# Fitting a nanobody to propanediol dehydratase

This site on propanediol dehydratase from Lactobacillales mixes exposed phenylalanines and valines with lysines and open loop backbone. A binder has to cover the greasy parts without leaving polar groups buried and unpaired.

Target: MSMVAKPVIVVATDSKGQVLNQILFGIEEEQVAFKVEPTVRENTIASAYQAAISSHFGVGIAFDEKHAILHFKGFPENEPLFIVSVDDNESLMNLGINAARLVKGIPFKNLKKGGDL

Starting nanobody (VHH): QVQLVESGGGLVQPGGSLRLSCAASGSISDLSLVGWYRQAPGEQRESVASMYGIGYTEYADSVKGRFTISRDNAKNTVALQMNSLKPEDTAVYYCHAEEGLLGDFEEYWGQGTQVTVSS

The predicted pose of the binder on its target:
Amino acid sequence: MSMVAKPVIVVATDSKGQVLNQILFGIEEEQVAFKVEPTVRENTIASAYQAAISSHFGVGIAFDEKHAILHFKGFPENEPLFIVSVDDNESLMNLGINAARLVKGIPFKNLKKGGDL
Amino acid sequence: QVQLVESGGGLVQPGGSLRLSCAASGSISDLSLVGWYRQAPGEQRESVASMYGIGYTEYADSVKGRFTISRDNAKNTVALQMNSLKPEDTAVYYCHAEEGLLGDFEEYWGQGTQVTVSS
Repeated sequence: MSMVAKPVIVVATDSKGQVLNQILFGIEEEQVAFKVEPTVRENTIASAYQAAISSHFGVGIAFDEKHAILHFKGFPENEPLFIVSVDDNESLMNLGINAARLVKGIPFKNLKKGGDL
Repeated sequence: QVQLVESGGGLVQPGGSLRLSCAASGSISDLSLVGWYRQAPGEQRESVASMYGIGYTEYADSVKGRFTISRDNAKNTVALQMNSLKPEDTAVYYCHAEEGLLGDFEEYWGQGTQVTVSS
């Protein structure tokens, strides 16, 4: 039997901190698989796009010190689907949830920023 | 468990059209990737058309502009409209679907429907 890994969601990061953990928690809540890979791009939007290209389902995430980005391979590289602040844990979790929902093709979760502000 | 059943295959002259349909026994809206593959005798099965959950489509170069995939989640079907058919499109066509689940990767195949393009 040939076992070929099919990365469902690709998260491009060299970080192992709170931002990553919150995003991954959101993905896991939706019961979708993911793979964390090192970044190979300097620009965060470009990293998210490259992660999306590497994903079997076309879904990629990257983040930096200010923003986390969810991208899809079918969008223009400079037009990611979602950008959220890394300072908002609920937005980070919802980014992960929405990455999984993008794979499934179901409606995105809306989180009111006012509740966090 | 999803079962996929194809219909709409048959014999057609070059330049003709066929519409393939794939009925699913489970909810197709839960499937992350749906598509059509084909296999001619003595050849490997190849992807023809795919549609992601968000509706983004991909096509094999050999069918671009001639084939169109669509899905109807309310009717639980996937279709392949095939126009300007050529003899090299002759193959068994299979409906295919995948789920992107944590821990359990599931893919489903139909039994296939024969398409023959002949003078």

The structures and the effects on binding all come from computer prediction, with nothing measured. Numbering runs sequentially along each chain, not by an antibody scheme, and residues belong to the nanobody unless marked as the target's. Each variant is built on the best design so far, the reference.

## Across the binding loops

The first variant combines S32N, Y56F and G103Y. In CDR1, S32 rests against target F57 and V103 and hydrogen-bonds to the latter's backbone. In CDR2, Y56 lies on target F72 and G74, while G103 in CDR3 has no stable contact. The predicted consequence for complex formation is a gain, and this becomes the reference.

The pose shifts: N32 keeps only target F57, F56 adds target K73, and Y103 finds no lasting partner. I54 leaves target F72 and L102 loses its backbone bond to target Q31, but L101 settles onto target V32, F57 and V103. That burial may explain the gain, though no single mutation can be credited.

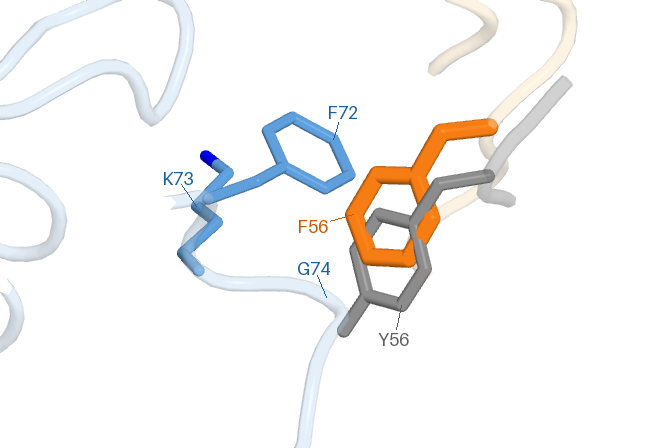
Y56F beside target F72, K73 and G74, with the old side chain gray, the new one orange and target residues blue. Dashes in these pictures mark polar contacts in a single prediction; the discussion ignores those that don't recur across predictions.

Next come G53A and F105Y, where G53 grazes target G105 and F105 grazes target M3. This binder is predicted to hold the target more tightly, so both mutations carry forward. A53 now meets target K104 and Y105 meets target V4, while E98 stops packing against target H56. The added methyl and hydroxyl plausibly improve the fit at the edges.

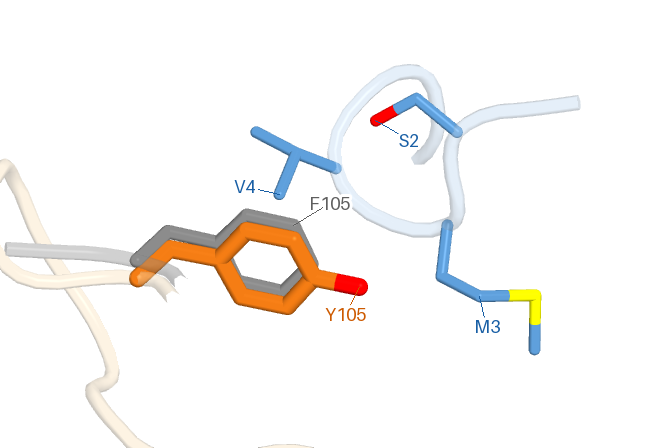
F105Y near target S2, M3 and V4.

I54L and L102P alter an isoleucine that sits on target F72 and L102, and a CDR3 leucine that sits on target Q31 and A33. Relative to the reference, the pair is expected to bind far worse. No reliable pose emerges. Proline may distort CDR3, but its effect cannot be separated from that of I54L.

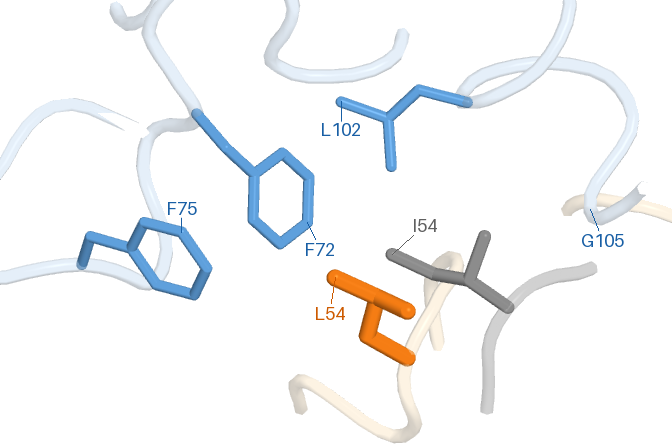
I54L among target F72, F75, L102 and G105.

## Around target F57 and K73

Y52R replaces a CDR2 tyrosine that lies against target F57 and K73 and hydrogen-bonds to that lysine. The computed consequence is a large loss. Arginine still touches target F57 and bonds to the backbone of target H56 and F57, but brings positive charge close to target K73. Repulsion likely outweighs the new bonds, and N32 and A53 lose their packing too.

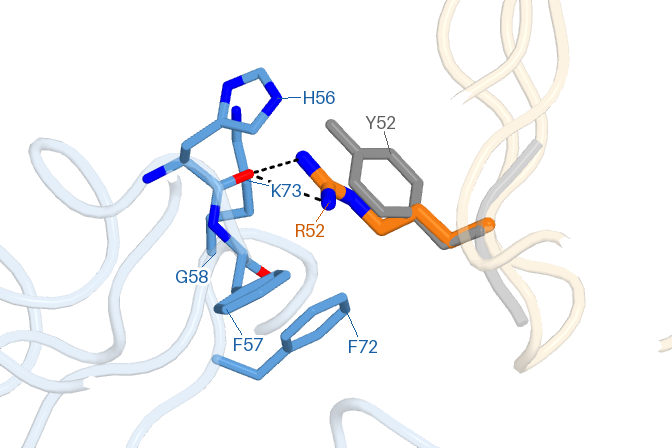
Y52R with target H56, F57, F72 and K73.

Y52D, E58D and L101I change that same tyrosine, the glutamate that forms a salt bridge with target K73, and a leucine nestled among target V32, F57, V103 and K104. Predicted binding is much looser. The complex has no dependable arrangement, so I can only suspect that the shorter acids fall short of the lysine or that isoleucine fits poorly.

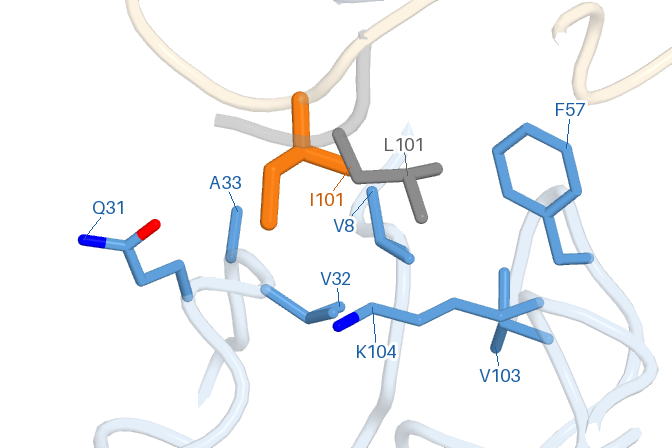
L101I laid onto the earlier design's pose, with target V32, A33, F57, V103 and K104.

## The target's N-terminal segment

Y105F alone removes the hydroxyl from the ring resting on target V4. Relative to the reference, it is predicted to bind far worse. The ring moves to target P7, and N32 loses target F57. This isolates a preference for tyrosine, perhaps through how the ring is positioned, although no hydrogen bond to the target accounts for it.

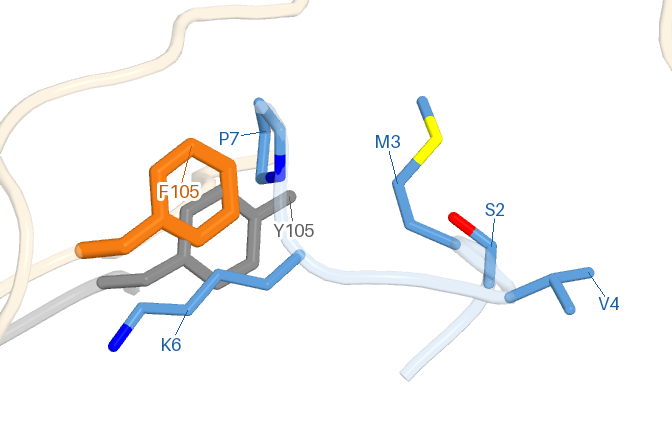
Y105F alongside target M3, V4, K6 and P7.

I54P, Y105N and E107S arrive together. I54 contacts target F72 and L102, Y105 contacts target V4, and E107 only brushes target M3. The modelled effect on complex formation is a large loss, with no trustworthy pose. Proline could strain CDR2 and asparagine gives up the aromatic ring, but the blame cannot be divided.

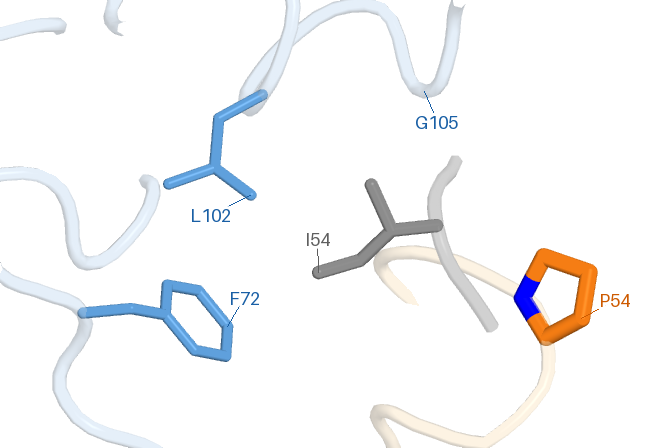
I54P superimposed on the earlier design's pose, with target F72, L102 and G105.

## The hydrophobic patches under CDR3 and CDR2

L101G strips the side chain from the residue that contacts target V32, F57, V103 and K104 and pairs its backbone with target A33. This binder is predicted to bind more loosely. Glycine merely skims target Q31 and A33, and F56 loses target K73. Lost hydrophobic burial is the likely cost, perhaps cushioned as L102 regains its backbone bond to target Q31 and Y52 reaches target F72.

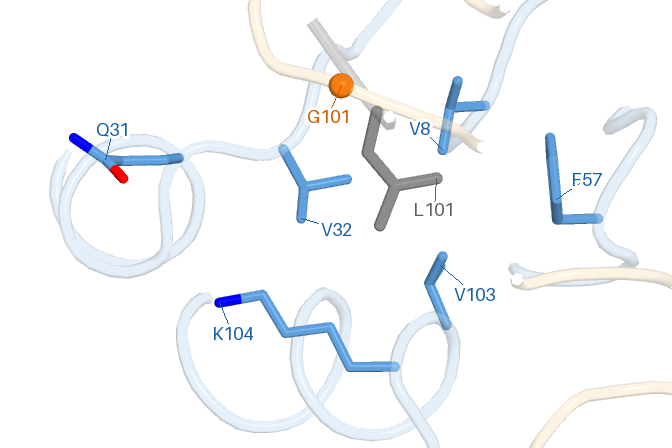
L101G facing target V32, F57, V103 and K104.

I54M puts an unbranched chain where isoleucine touches target F72 and L102. Relative to the reference, it is expected to bind better, and it is kept. Methionine has the same partners, and E98 resumes packing against target H56. A flexible side chain may follow this surface more closely, though the contacts alone do not establish that.

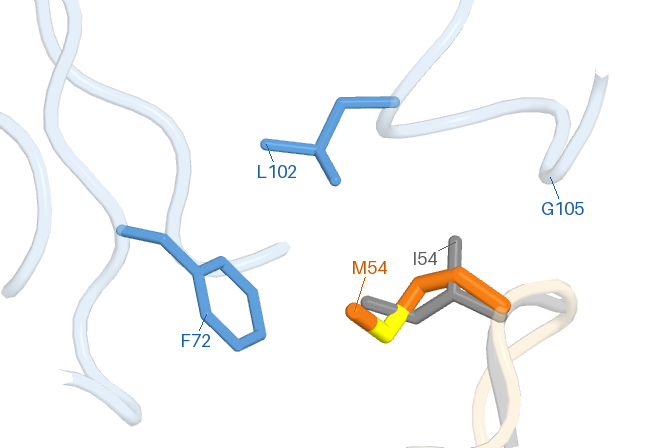
I54M against target F72, L102 and G105.

Y52D, now by itself, removes the ring lying on target F57 and K73 along with its hydrogen-bonding hydroxyl. The predicted consequence is a large loss, and no convincing pose is found. Since both charges fare badly here, the position probably depends on tyrosine's shape and reach more than on attraction to the lysine.

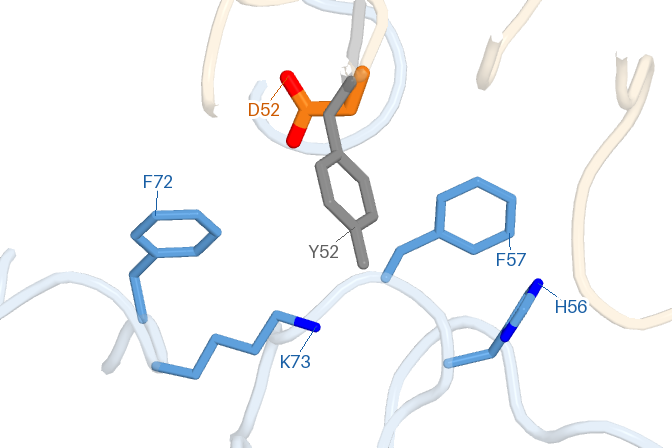
Y52D placed on the earlier design's pose, with target H56, F57, F72 and K73.

A53G, F56Y and Y105F each restore a starting residue. In the current reference, A53 lightly touches target V103 through G105, F56 covers target F72 through G74, and Y105 has no persistent contact. Modelled binding is much looser.

Y56 loses target K73 and F105 finds target K6. Although N32 and L33 gain packing, L101 loses target V32 and F57 and its backbone bond to target A33. Unseating that leucine could be the main cost.

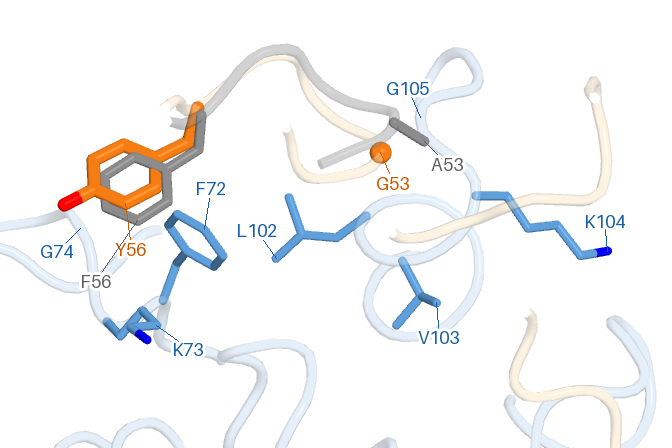
F56Y and A53G with target F72 through G74 and L102 through G105.

L101R puts a charge in place of the leucine held among target V32, F57, V103 and K104. Against the reference, it is expected to bind far worse. The pose shifts, arginine only grazes target Q31 through A33, and L102 leaves target A33. A greasy hollow bordered by lysine probably cannot repay the cost of stripping water from another cation.

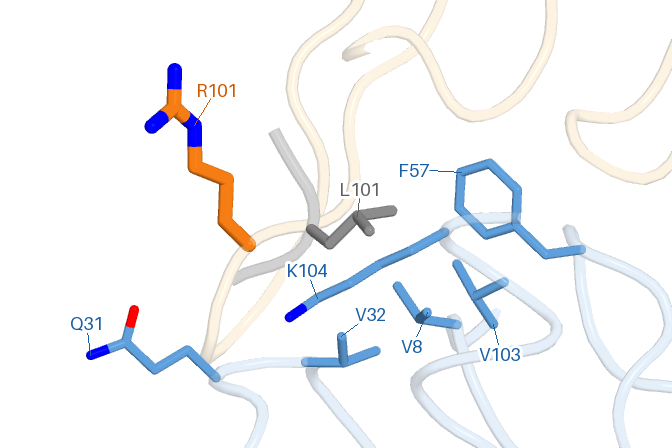
L101R near target Q31, V32, F57, V103 and K104.

The next variant carries L33K, E98A and L101F. L33 brushes target H56 and F57, E98 leans on and hydrogen-bonds to target H56, and L101 occupies its hollow. The computed result is a large loss, without a credible pose. Added charge, a missing hydrogen bond and an oversized ring are all possible causes.

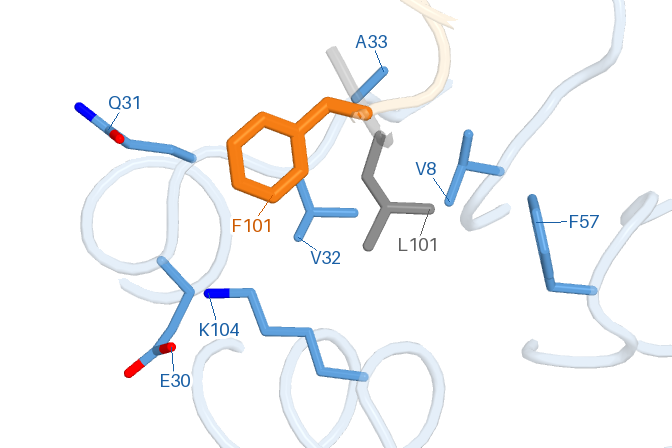
L101F overlaid on the earlier design's pose, with target V8, V32, A33, F57 and K104.

A53Y enlarges a residue that just reaches target V103, K104 and G105. This binder is predicted to hold the target much more loosely. It has no well-defined pose, so crowding is an inference: space that accepts a methyl group may not accept a phenol ring.

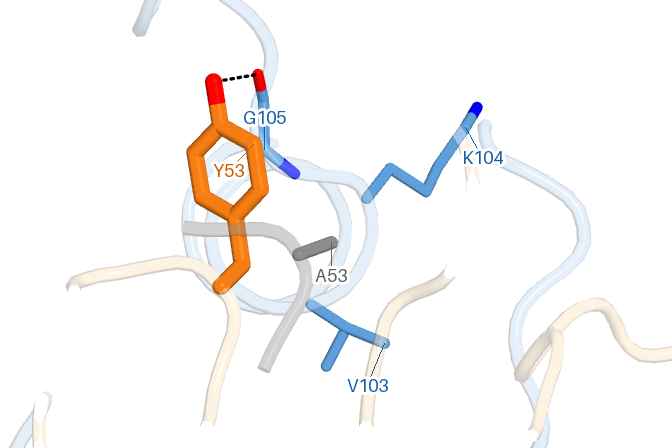
A53Y next to target V103, K104 and G105.

## Around target H56 and F57

E98F replaces the glutamate that touches and hydrogen-bonds to target H56. Relative to the reference, predicted binding is far worse. The ring turns to target V4 and P7, while Y37, R45 and H96 also pick up the target's N-terminal segment. Meanwhile N32 loses target F57, L101 loses target V103, and L102 loses target A33. Contacts with a possibly mobile terminus seem a poor trade for central ones.

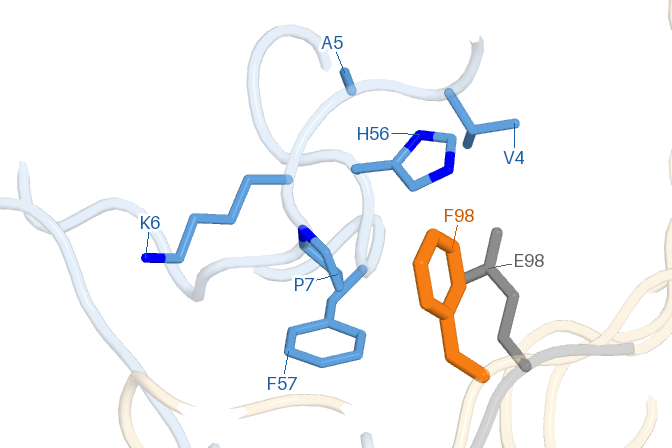
E98F with target V4, P7, H56 and F57.

N32D, F56Y and Y105F alter the asparagine on target F57, the ring on target F72 through G74, and a tyrosine without a steady partner. The predicted consequence is a large loss. D32 and Y56 keep their predecessors' partners, F105 reaches target K6 and F57, and E98 loses its packing on target H56. These contacts explain little, though the result agrees with Y105F alone.

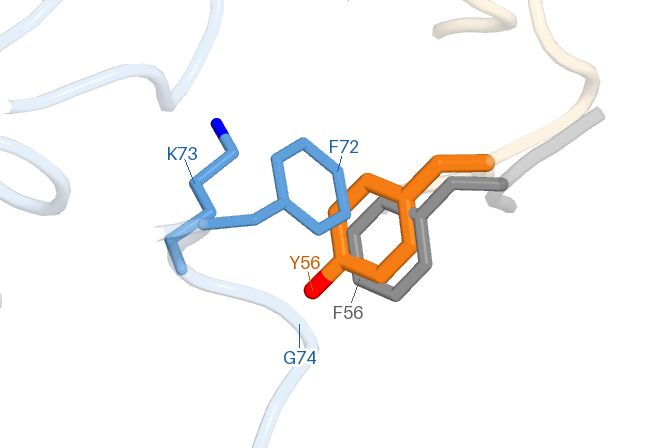
F56Y beside target F72, K73 and G74.

N32D and Y105F also appear with E99S. N32 rests on target F57, while neither E99 nor Y105 holds a lasting contact. Computed binding is much looser.

D32 adds target V103, S99 skims target F57, and F105 meets target K6. The backbone bond to target A33 passes from L101 to G100, and L101 leaves target V32 and F57. This suggests a costly slip of CDR3, which cannot be assigned to one mutation.

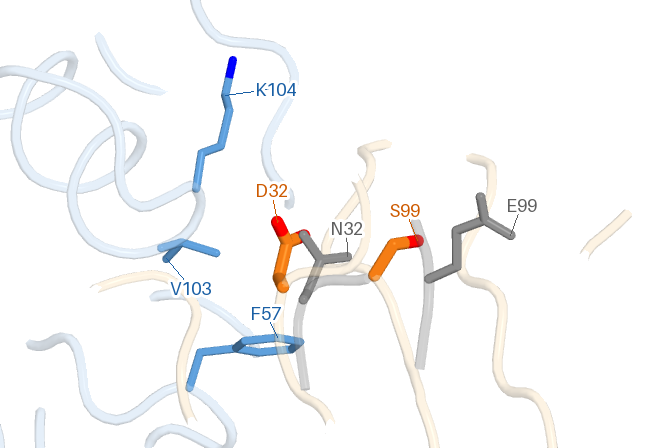
N32D and E99S near target F57, V103 and K104.

## The interface as a whole

The best design carries S32N, G53A, I54M, Y56F, G103Y and F105Y. It is predicted to bind far better than the starting nanobody, with moderate confidence in the modelled interface.

Its sequence: QVQLVESGGGLVQPGGSLRLSCAASGSISDLNLVGWYRQAPGEQRESVASMYAMGFTEYADSVKGRFTISRDNAKNTVALQMNSLKPEDTAVYYCHAEEGLLYDYEEYWGQGTQVTVSS

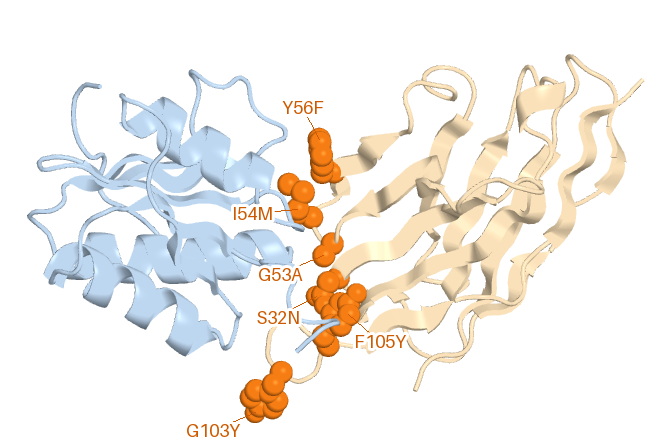
The final complex, with the target pale blue, the binder pale orange and side chains that differ from the start as orange spheres.

The predictions favor leucine at 101, seated among target V32, F57, V103 and K104 with its backbone paired to target A33, and tyrosine at 52, spanning target F57 and K73. They prefer methionine to isoleucine at 54, against target F72 and L102. They also favor glutamate at 98 beside target H56, and tyrosine over phenylalanine at 105, for reasons the contacts leave unclear.

The rest of the interface is supported only by combined mutations: N32 on target F57, a hydrophobic ring at 56 over target F72 through G74, E58 paired with target K73, and L102 on target Q31 and A33.

By these predictions, the things to avoid are either charge at 52, a bulky ring at 53 or 98, and glycine or arginine at 101. Be cautious with loop prolines too, and with any mutation that gains peripheral contacts while pulling L101 out of its seat.